The target is a DUF1659 domain-containing protein from Selenomonas sp., possibly one domain of it: MVVIPQRSRADDDRAALLRYKGGFIMEAKKEDKTCALKLKCVKGQTESGRDVYTMLTFSHVNPEVADGDMFEVAGLIGRLQEMTVADVVRADSASLVAE

The starting binder is a nanobody, numbered sequentially along its chain: QVQLVESGGGLVQAGGSLRLSCAASGRTSSIKITGWFRQAQGKEREFVATIFVKVGIPYYTNSVKGRFTISRDDATNTVYLQMNSLKPEDTAIYYCAAAQVLTRYNIDSEGFYDYWGQGTQVTVSS

Predicted complex (target, then binder):
């Protein structure tokens, strides 16, 4: 629960209302959500034996998908790869805008 | 029960394009994956492409990467296969296939898929 401090007068009334209703954070929303699935794969080793990685990136993933469904898909795709999958990464991005 | 109906096949010159559609009906909300297989005369049916319908991730066989694009329209429960730069070797009957249950088979195997359409012919002339 967030208490909004008051401000004065005309345009200030709209600003005060926003503060009163819990500030700017309570009135923001995400727009233009994007989501990608990235598989970090071991593609080889250096001469010193350190792993060399490459990323397999699947763009335009549905941003509303649960992490469990994403991970399940990563596993199914990973079984088809010759490279070892070291990491499964979900990358989400969005703009924040006022309502 | 899921029914799959393919459309959009036909005759096209090499280098041309076609778009196949697979419309799903019945208990479609539980479909997890929808894809395409093809069978050329005298050959075994082979995997072409699939899409994880809820997630939106496609997967392609190597011979069609960069030329074919699979996509889905959630509003119509329809999966599309856009086929560009067609070659005579792409001539085949194309089958839509779908699965509601994940199995131990790989997603490029016929055994992964529970439901099948009746197929649509694609013929690419030289």
């Amino acid at each position: 629960m967030v208490v909004i401090p008051q401000r004065s007068r005309a345009d200030d009334d709209r600003a005060a209302l926003l503060r009163y209703k819990g500030g700017f954070i309570m009135e923001a929303k995400k727009e233009d959500k994007t989501c990608a699935l990235k598989l970090k794969c071991v593609k080889g080793q250096t001469e010193s034996g350190r792993d060399v990685y490459t990323m397999l990136t699947f763009s335009h993933v549905n941003p509303e998908v649960a992490d469990g469904d994403m991970f399940e898909v990563a596993g199914l795709i990973g079984r088809l790869q010759e490279m070892t999958v070291a990491d499964v990464v979900r990358a989400d991005s969005a703009s924040l805008v006022a309502e | 029960q899921v029914q799959l109906v393919e459309s959009g096949g036909g005759l096209v010159q090499a280098g041309g394009s076609l778009r196949l559609s697979c419309a799903a009906s019945g208990r479609t909300s539980s479909i997890k994956i929808t894809g395409w297989f093809r069978q050329a005369q005298g050959k075994e049916r082979e995997f072409v492409a699939t899409i994880f319908v809820k997630v939106g991730i496609p997967y392609y066989t190597n011979s069609v990467k960069g030329r074919f694009t699979i996509s889905r329209d959630d509003a119509t429960n329809t999966v599309y296969l856009q086929m560009n730069s067609l070659k005579p070797e792409d001539t085949a009957i194309y089958y839509c296939a779908a699965a509601q249950v994940l199995t131990r088979y790989n997603i490029d195997s016929e055994g992964f898929y529970d439901y099948w359409g009746q197929g649509t012919q694609v013929t690419v002339s030289s």

The site is a largely hydrophobic patch of the target. A helix supplies D69, M70, E72, V73, L76, I77, R79 and L80, strands supply L37 and F58, and loop residues H60, V61, N62 and V65 lie alongside. The nanobody reaches it mainly through its CDR2 and CDR3 loops, with K32 of CDR1 adding a salt bridge to target E72. Every structure and binding effect described here is predicted by computation, not measured. Each mutant of the nanobody is made from the running best and compared with it.

What does V55I + I57M + D108E do to the starting design? Computed binding goes down sharply. Originally, binder V55 lies against target V65 and V73, binder I57 against target L37, F58, V61 and V73, and binder D108 only grazes target L80. The mutant cannot be placed reliably on the target. Reshaping two neighboring CDR2 side chains may spoil their fit, but no single mutation can be blamed.

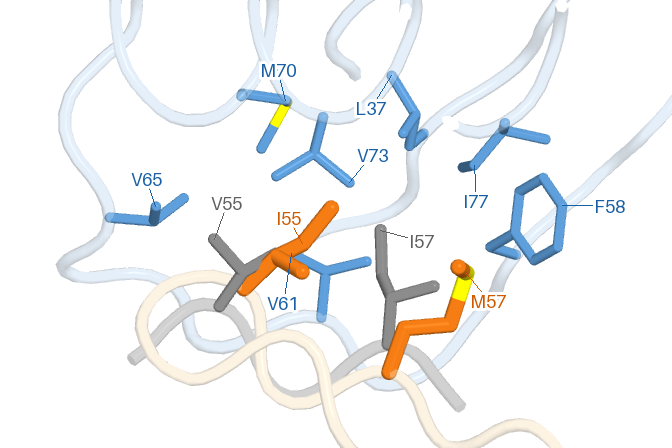
V55I and I57M near target F58, V61, V65 and V73, with old side chains in gray, new ones in orange and target residues in blue. In every panel, a dashed line is a polar contact in that particular model; some don't hold up in repeat predictions, and the text doesn't count them.

How does V55L + Y59W + L102W fare? It is computed to be favorable and becomes the running best. In CDR2, L55 keeps valine's backbone hydrogen bond with target N62 and extends its contacts to M70. W59 meets target F58 and I77 as well as L80, which tyrosine already covered. In CDR3, W102 stays against target L76 and hydrogen bonds to E72, while binder K32 loses its salt bridge there. Covering more hydrophobic surface plausibly explains the gain, though the credit belongs to the set.

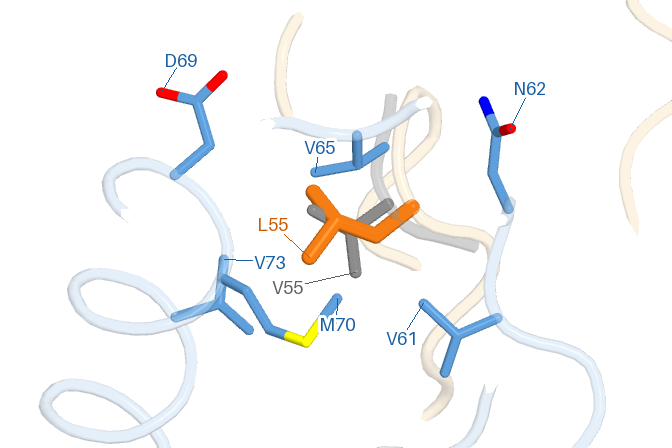
V55L beside target N62, V65, M70 and V73.

What about T34M + L55V + I107L? Computed binding goes down. Binder position 34, in CDR1, makes no lasting contact with either side chain. Binder L107 touches target L76 in addition to L80, while the shorter V55 gives up target M70. That loss is a reasonable suspect, although the other mutations may contribute.

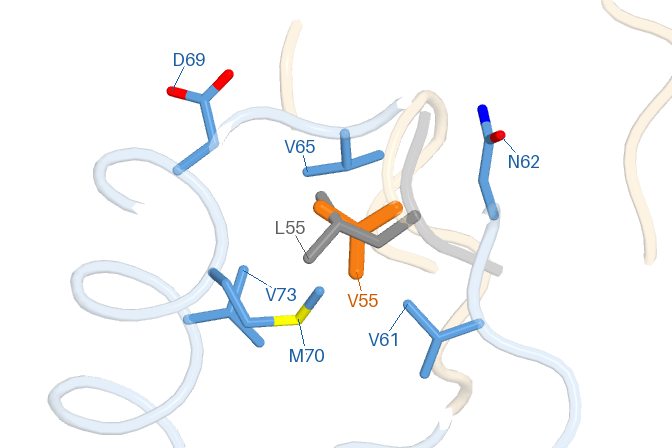
L55V beside target V61, V65, M70 and V73.

Does D108N, in CDR3, change anything? Computed binding stays about level, and the mutation is not kept. Aspartate and asparagine both just brush target L80, so the negative charge seems to matter little at this edge of the interface.

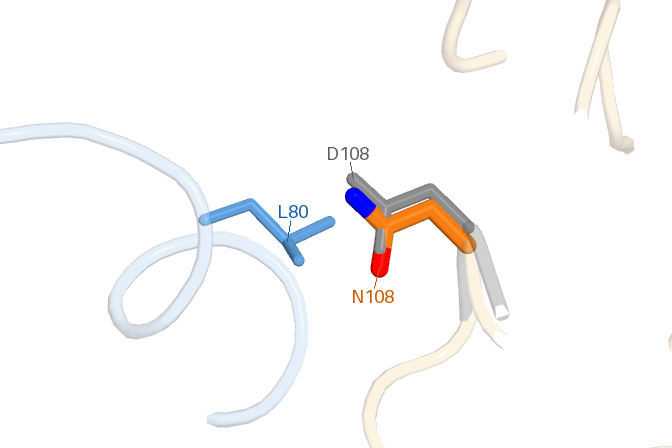
D108N near target L80.

And T103S, in the same loop? Computed binding is essentially unchanged, so the running best stands. Threonine skims target R79, and serine skims both L76 and R79. Next door, binder W102 trades its hydrogen bond to target E72 for contact with V73. Threonine's extra methyl group appears dispensable.

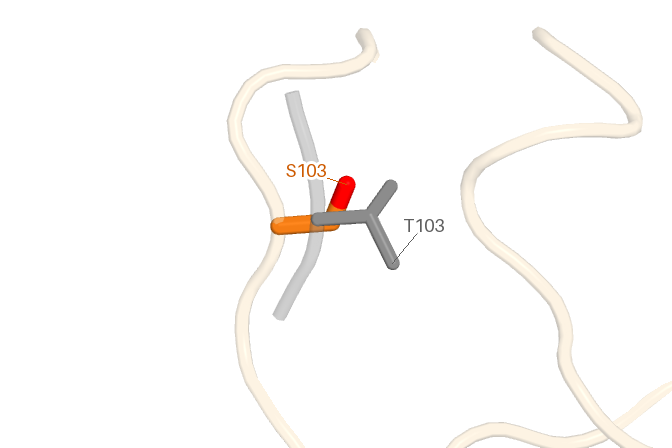
T103S, with no target residue close enough to be drawn.

What happens with I57L, in CDR2? Computed binding goes up, and the mutation is carried forward. Isoleucine contacts target L37, F58 and V61, whereas leucine keeps only F58, and binder L55 now reaches target V61. Leucine branches farther from the backbone, which may let the loop settle more comfortably. The contacts alone do not explain the gain.

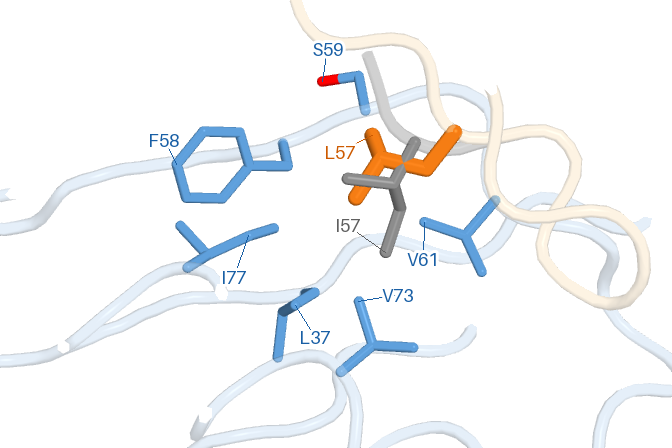
I57L near target L37, F58, V61 and V73.

How does G56T + T103D + I107L compare with this running best? It is computed to be unfavorable. In CDR2, T56 brushes target V61 and N62 as well as H60, which glycine already grazed. Binder position 103 loses the backbone hydrogen bond it makes to target R79 in the running best, and position 107 keeps target L80 but loses L76. These losses could account for the drop, but I107L gained L76 in the earlier mutant, so its effect seems to depend on context.

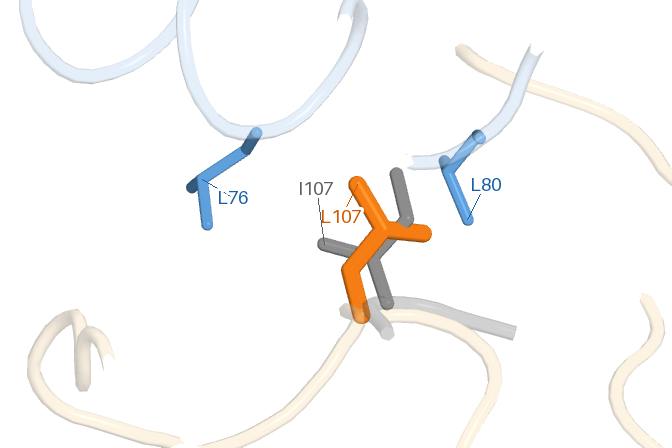
I107L beside target L76 and L80.

What is the effect of F112W, in CDR3? Computed binding goes down steeply. Both rings rest against target L76, but the surroundings change. Binder F52 loses target L76, binder K54 loses a salt bridge to target D69, and binder W102 moves its hydrogen bond from target E72 to D69. The larger ring probably pushes the rest of the interface out of alignment.

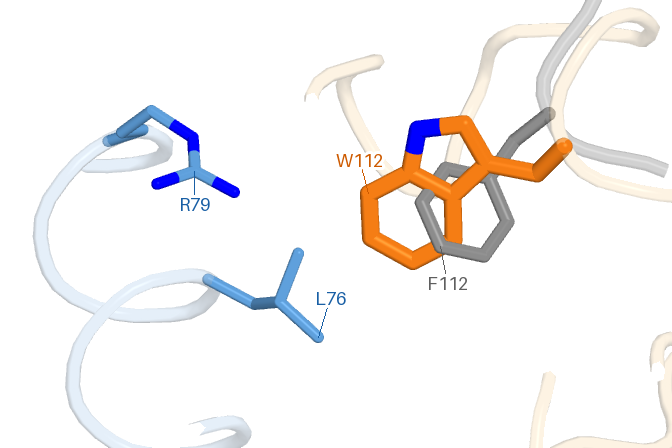
F112W near target L76 and R79.

What does F52M do in CDR2? It is computed to be strongly unfavorable. The phenylalanine lies across target V73, L76 and I77, in the middle of the helix face, and with methionine no dependable bound structure emerges. Methionine is also hydrophobic, so the position seems to need something more specific, probably the shape of a flat, rigid ring.

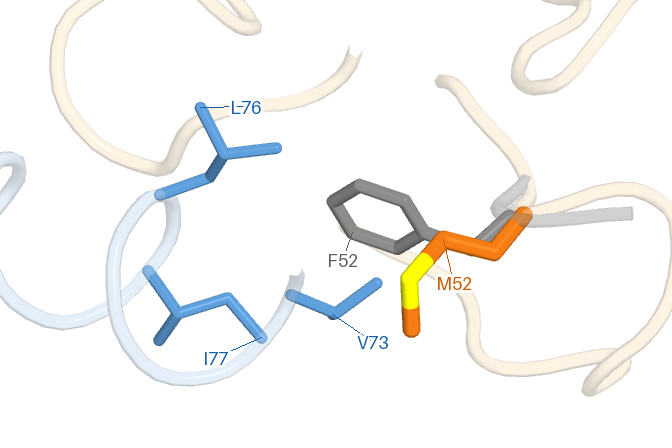
F52M laid onto the earlier design's pose, with target V73, L76 and I77.

Where does L55V + W59Y + N106L lead? Computed binding goes down. Binder V55 loses target V65 and M70 while picking up D69. Binder Y59 meets the same target residues as tryptophan, though with a smaller ring. In CDR3, L106 adds target R79 to L80, and binder L57 gains target L37 and V61. These additions evidently do not compensate. Both mutants that restore V55 lose M70 and fall behind, which suggests that leucine's reach is useful.

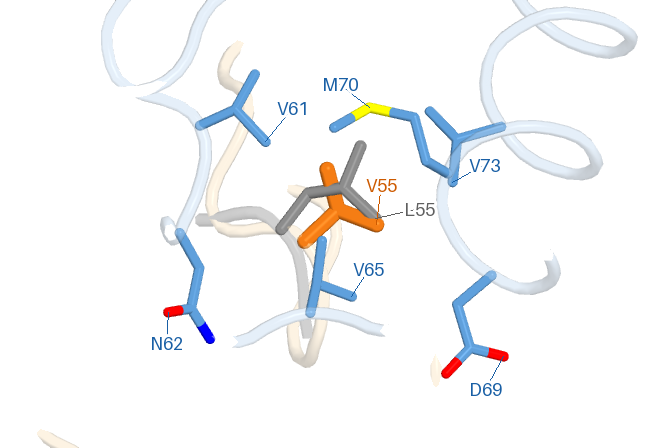
L55V with target V61, V65, D69, M70 and V73.

What comes of L55Y alone? Computed binding goes down by a wide margin. Leucine nestles among target V61, V65, M70 and V73, while the tyrosine mutant finds no convincing placement. A long, rigid ring with a polar tip is probably too much for this hollow, which also has to leave the binder's backbone within reach of target N62.

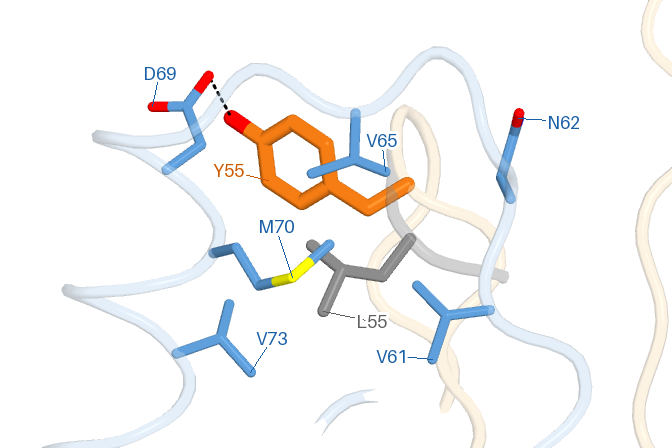
L55Y among target V61, N62, V65, M70 and V73.

How does K54L + L55E + D108S turn out? The set is computed to be highly unfavorable, and the model cannot settle on a complex. K54L removes the positive charge that pairs with target D69. L55E puts a negative charge where a hydrophobic side chain sat, close to that same aspartate. Either could be costly, while D108S alters a peripheral position and is a less likely cause.

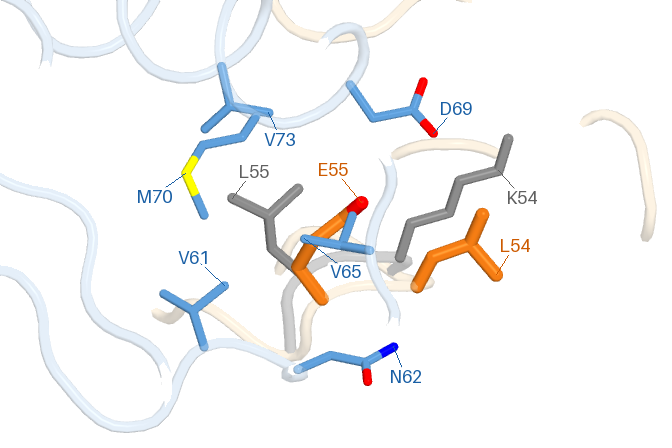
L55E and K54L laid onto the earlier design's pose, near target N62, V65, D69 and M70.

What about F52L + R104V + N106T? Computed binding goes far down, leaving no trustworthy structure to inspect. In the running best, binder R104 only skims target R79, and binder N106 leans on target L80. Losing the F52 ring from the helix face is the likeliest cause, given the result with methionine, but the CDR3 mutations cannot be cleared.

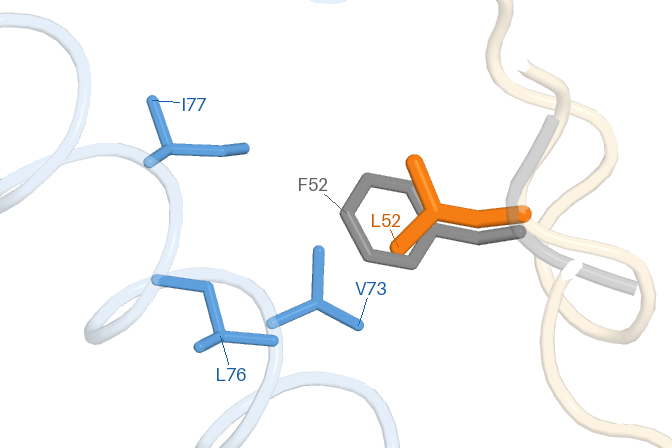
F52L beside target V73, L76 and I77.

What follows from F52K + K54Q + W102H? This is computed to be very unfavorable, and how the mutant would sit is unresolved. Lysine at 52 brings a charge to the nonpolar target residues V73, L76 and I77. Glutamine at 54 cannot form the salt bridge to target D69, and histidine at 102 offers a smaller ring to target E72 and L76. Any of these could contribute.

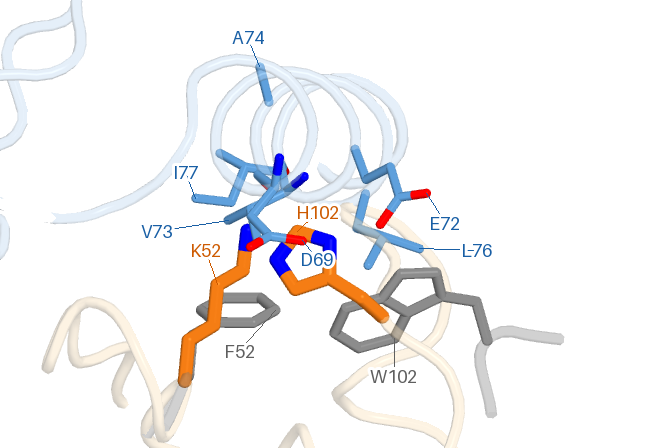
W102H and F52K laid onto the earlier design's pose, with target E72, V73, L76 and I77.

How does F52Y + L57W + R104Q perform? Computed binding goes down heavily, with no credible docking arrangement. Tyrosine keeps the ring at 52 but adds a hydroxyl beside the target's nonpolar helix face. Tryptophan at 57 is much bulkier than the leucine that meets target F58, while R104Q changes a residue with little contact. Crowding in CDR2 is a plausible, untested explanation.

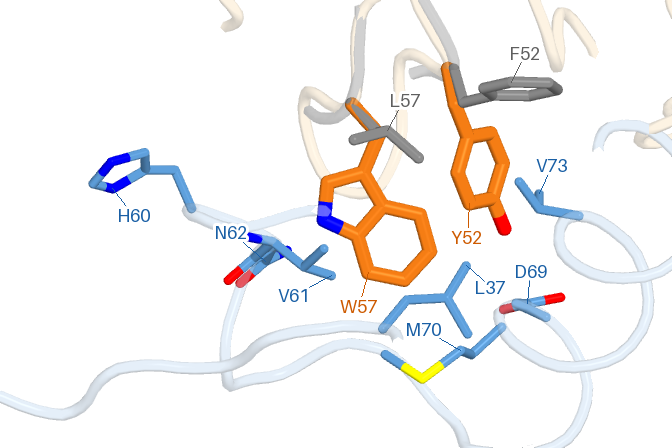
L57W and F52Y laid onto the earlier design's pose, near target L37, V61, M70 and V73.

And what does G56N + R104D + N106L do? Computed binding goes up, and the mutant becomes the running best. Binder N56, like glycine, only grazes target H60. Binder D104 makes a backbone hydrogen bond to target R79, while binder Y105 loses its own, and L106 lies against both R79 and L80 of the target. Replacing a positive charge with a negative one near an arginine may help, although no salt bridge appears. N106L also occurred in an unfavorable mutant, so its own contribution is uncertain.

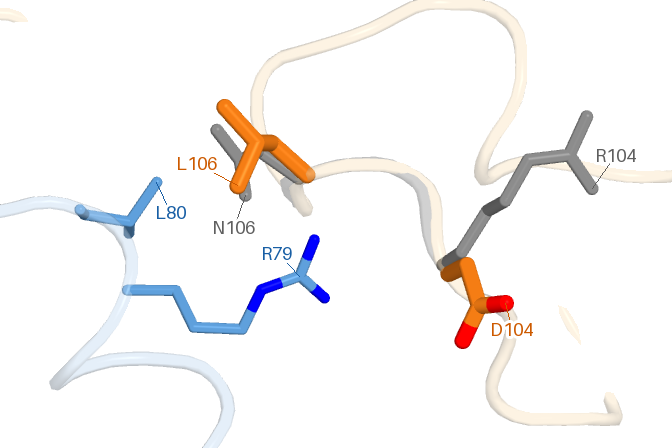
N106L and R104D beside target R79 and L80.

That mutant is the best design overall. It carries V55L + G56N + I57L + Y59W + L102W + R104D + N106L, its interface is modelled with confidence, and its computed binding is far above that of the start.

Its sequence is: QVQLVESGGGLVQAGGSLRLSCAASGRTSSIKITGWFRQAQGKEREFVATIFVKLNLPWYTNSVKGRFTISRDDATNTVYLQMNSLKPEDTAIYYCAAAQVWTDYLIDSEGFYDYWGQGTQVTVSS

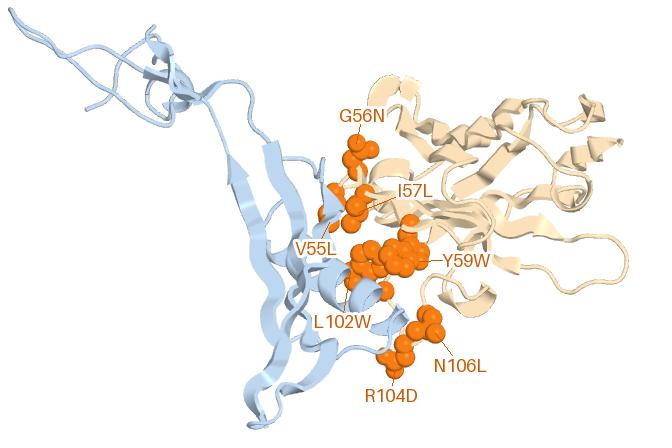
The final complex, with the target in pale blue, the binder in pale orange and side chains that differ from the start as orange spheres.

For this target, the predictions favor closely fitted hydrophobic side chains along the helix and its neighboring strand. In the binder's CDR2, that means phenylalanine at 52 over target V73, L76 and I77, leucine at 55 among target V61, V65, M70 and V73, and leucine at 57 against target F58. In CDR3, I107 and F112 cover target L76. The binder's W59, W102 and L106 extend the coverage, though each arrived with other mutations.

Polar contacts border this core. The CDR2 backbone hydrogen bonds to target N62, binder K54 pairs with target D69, binder W102 hydrogen bonds to target E72, and binder D104 makes a backbone hydrogen bond to target R79. Binder positions 103 and 108 tolerate the conservative changes tried alone.

The predictions argue against replacing binder F52 and against larger aromatic side chains at 55 or 112. Less directly, they discourage bulk at 57, charges in the hydrophobic core and the loss of K54. Here, fitting the available space appears to matter more than adding size or contacts.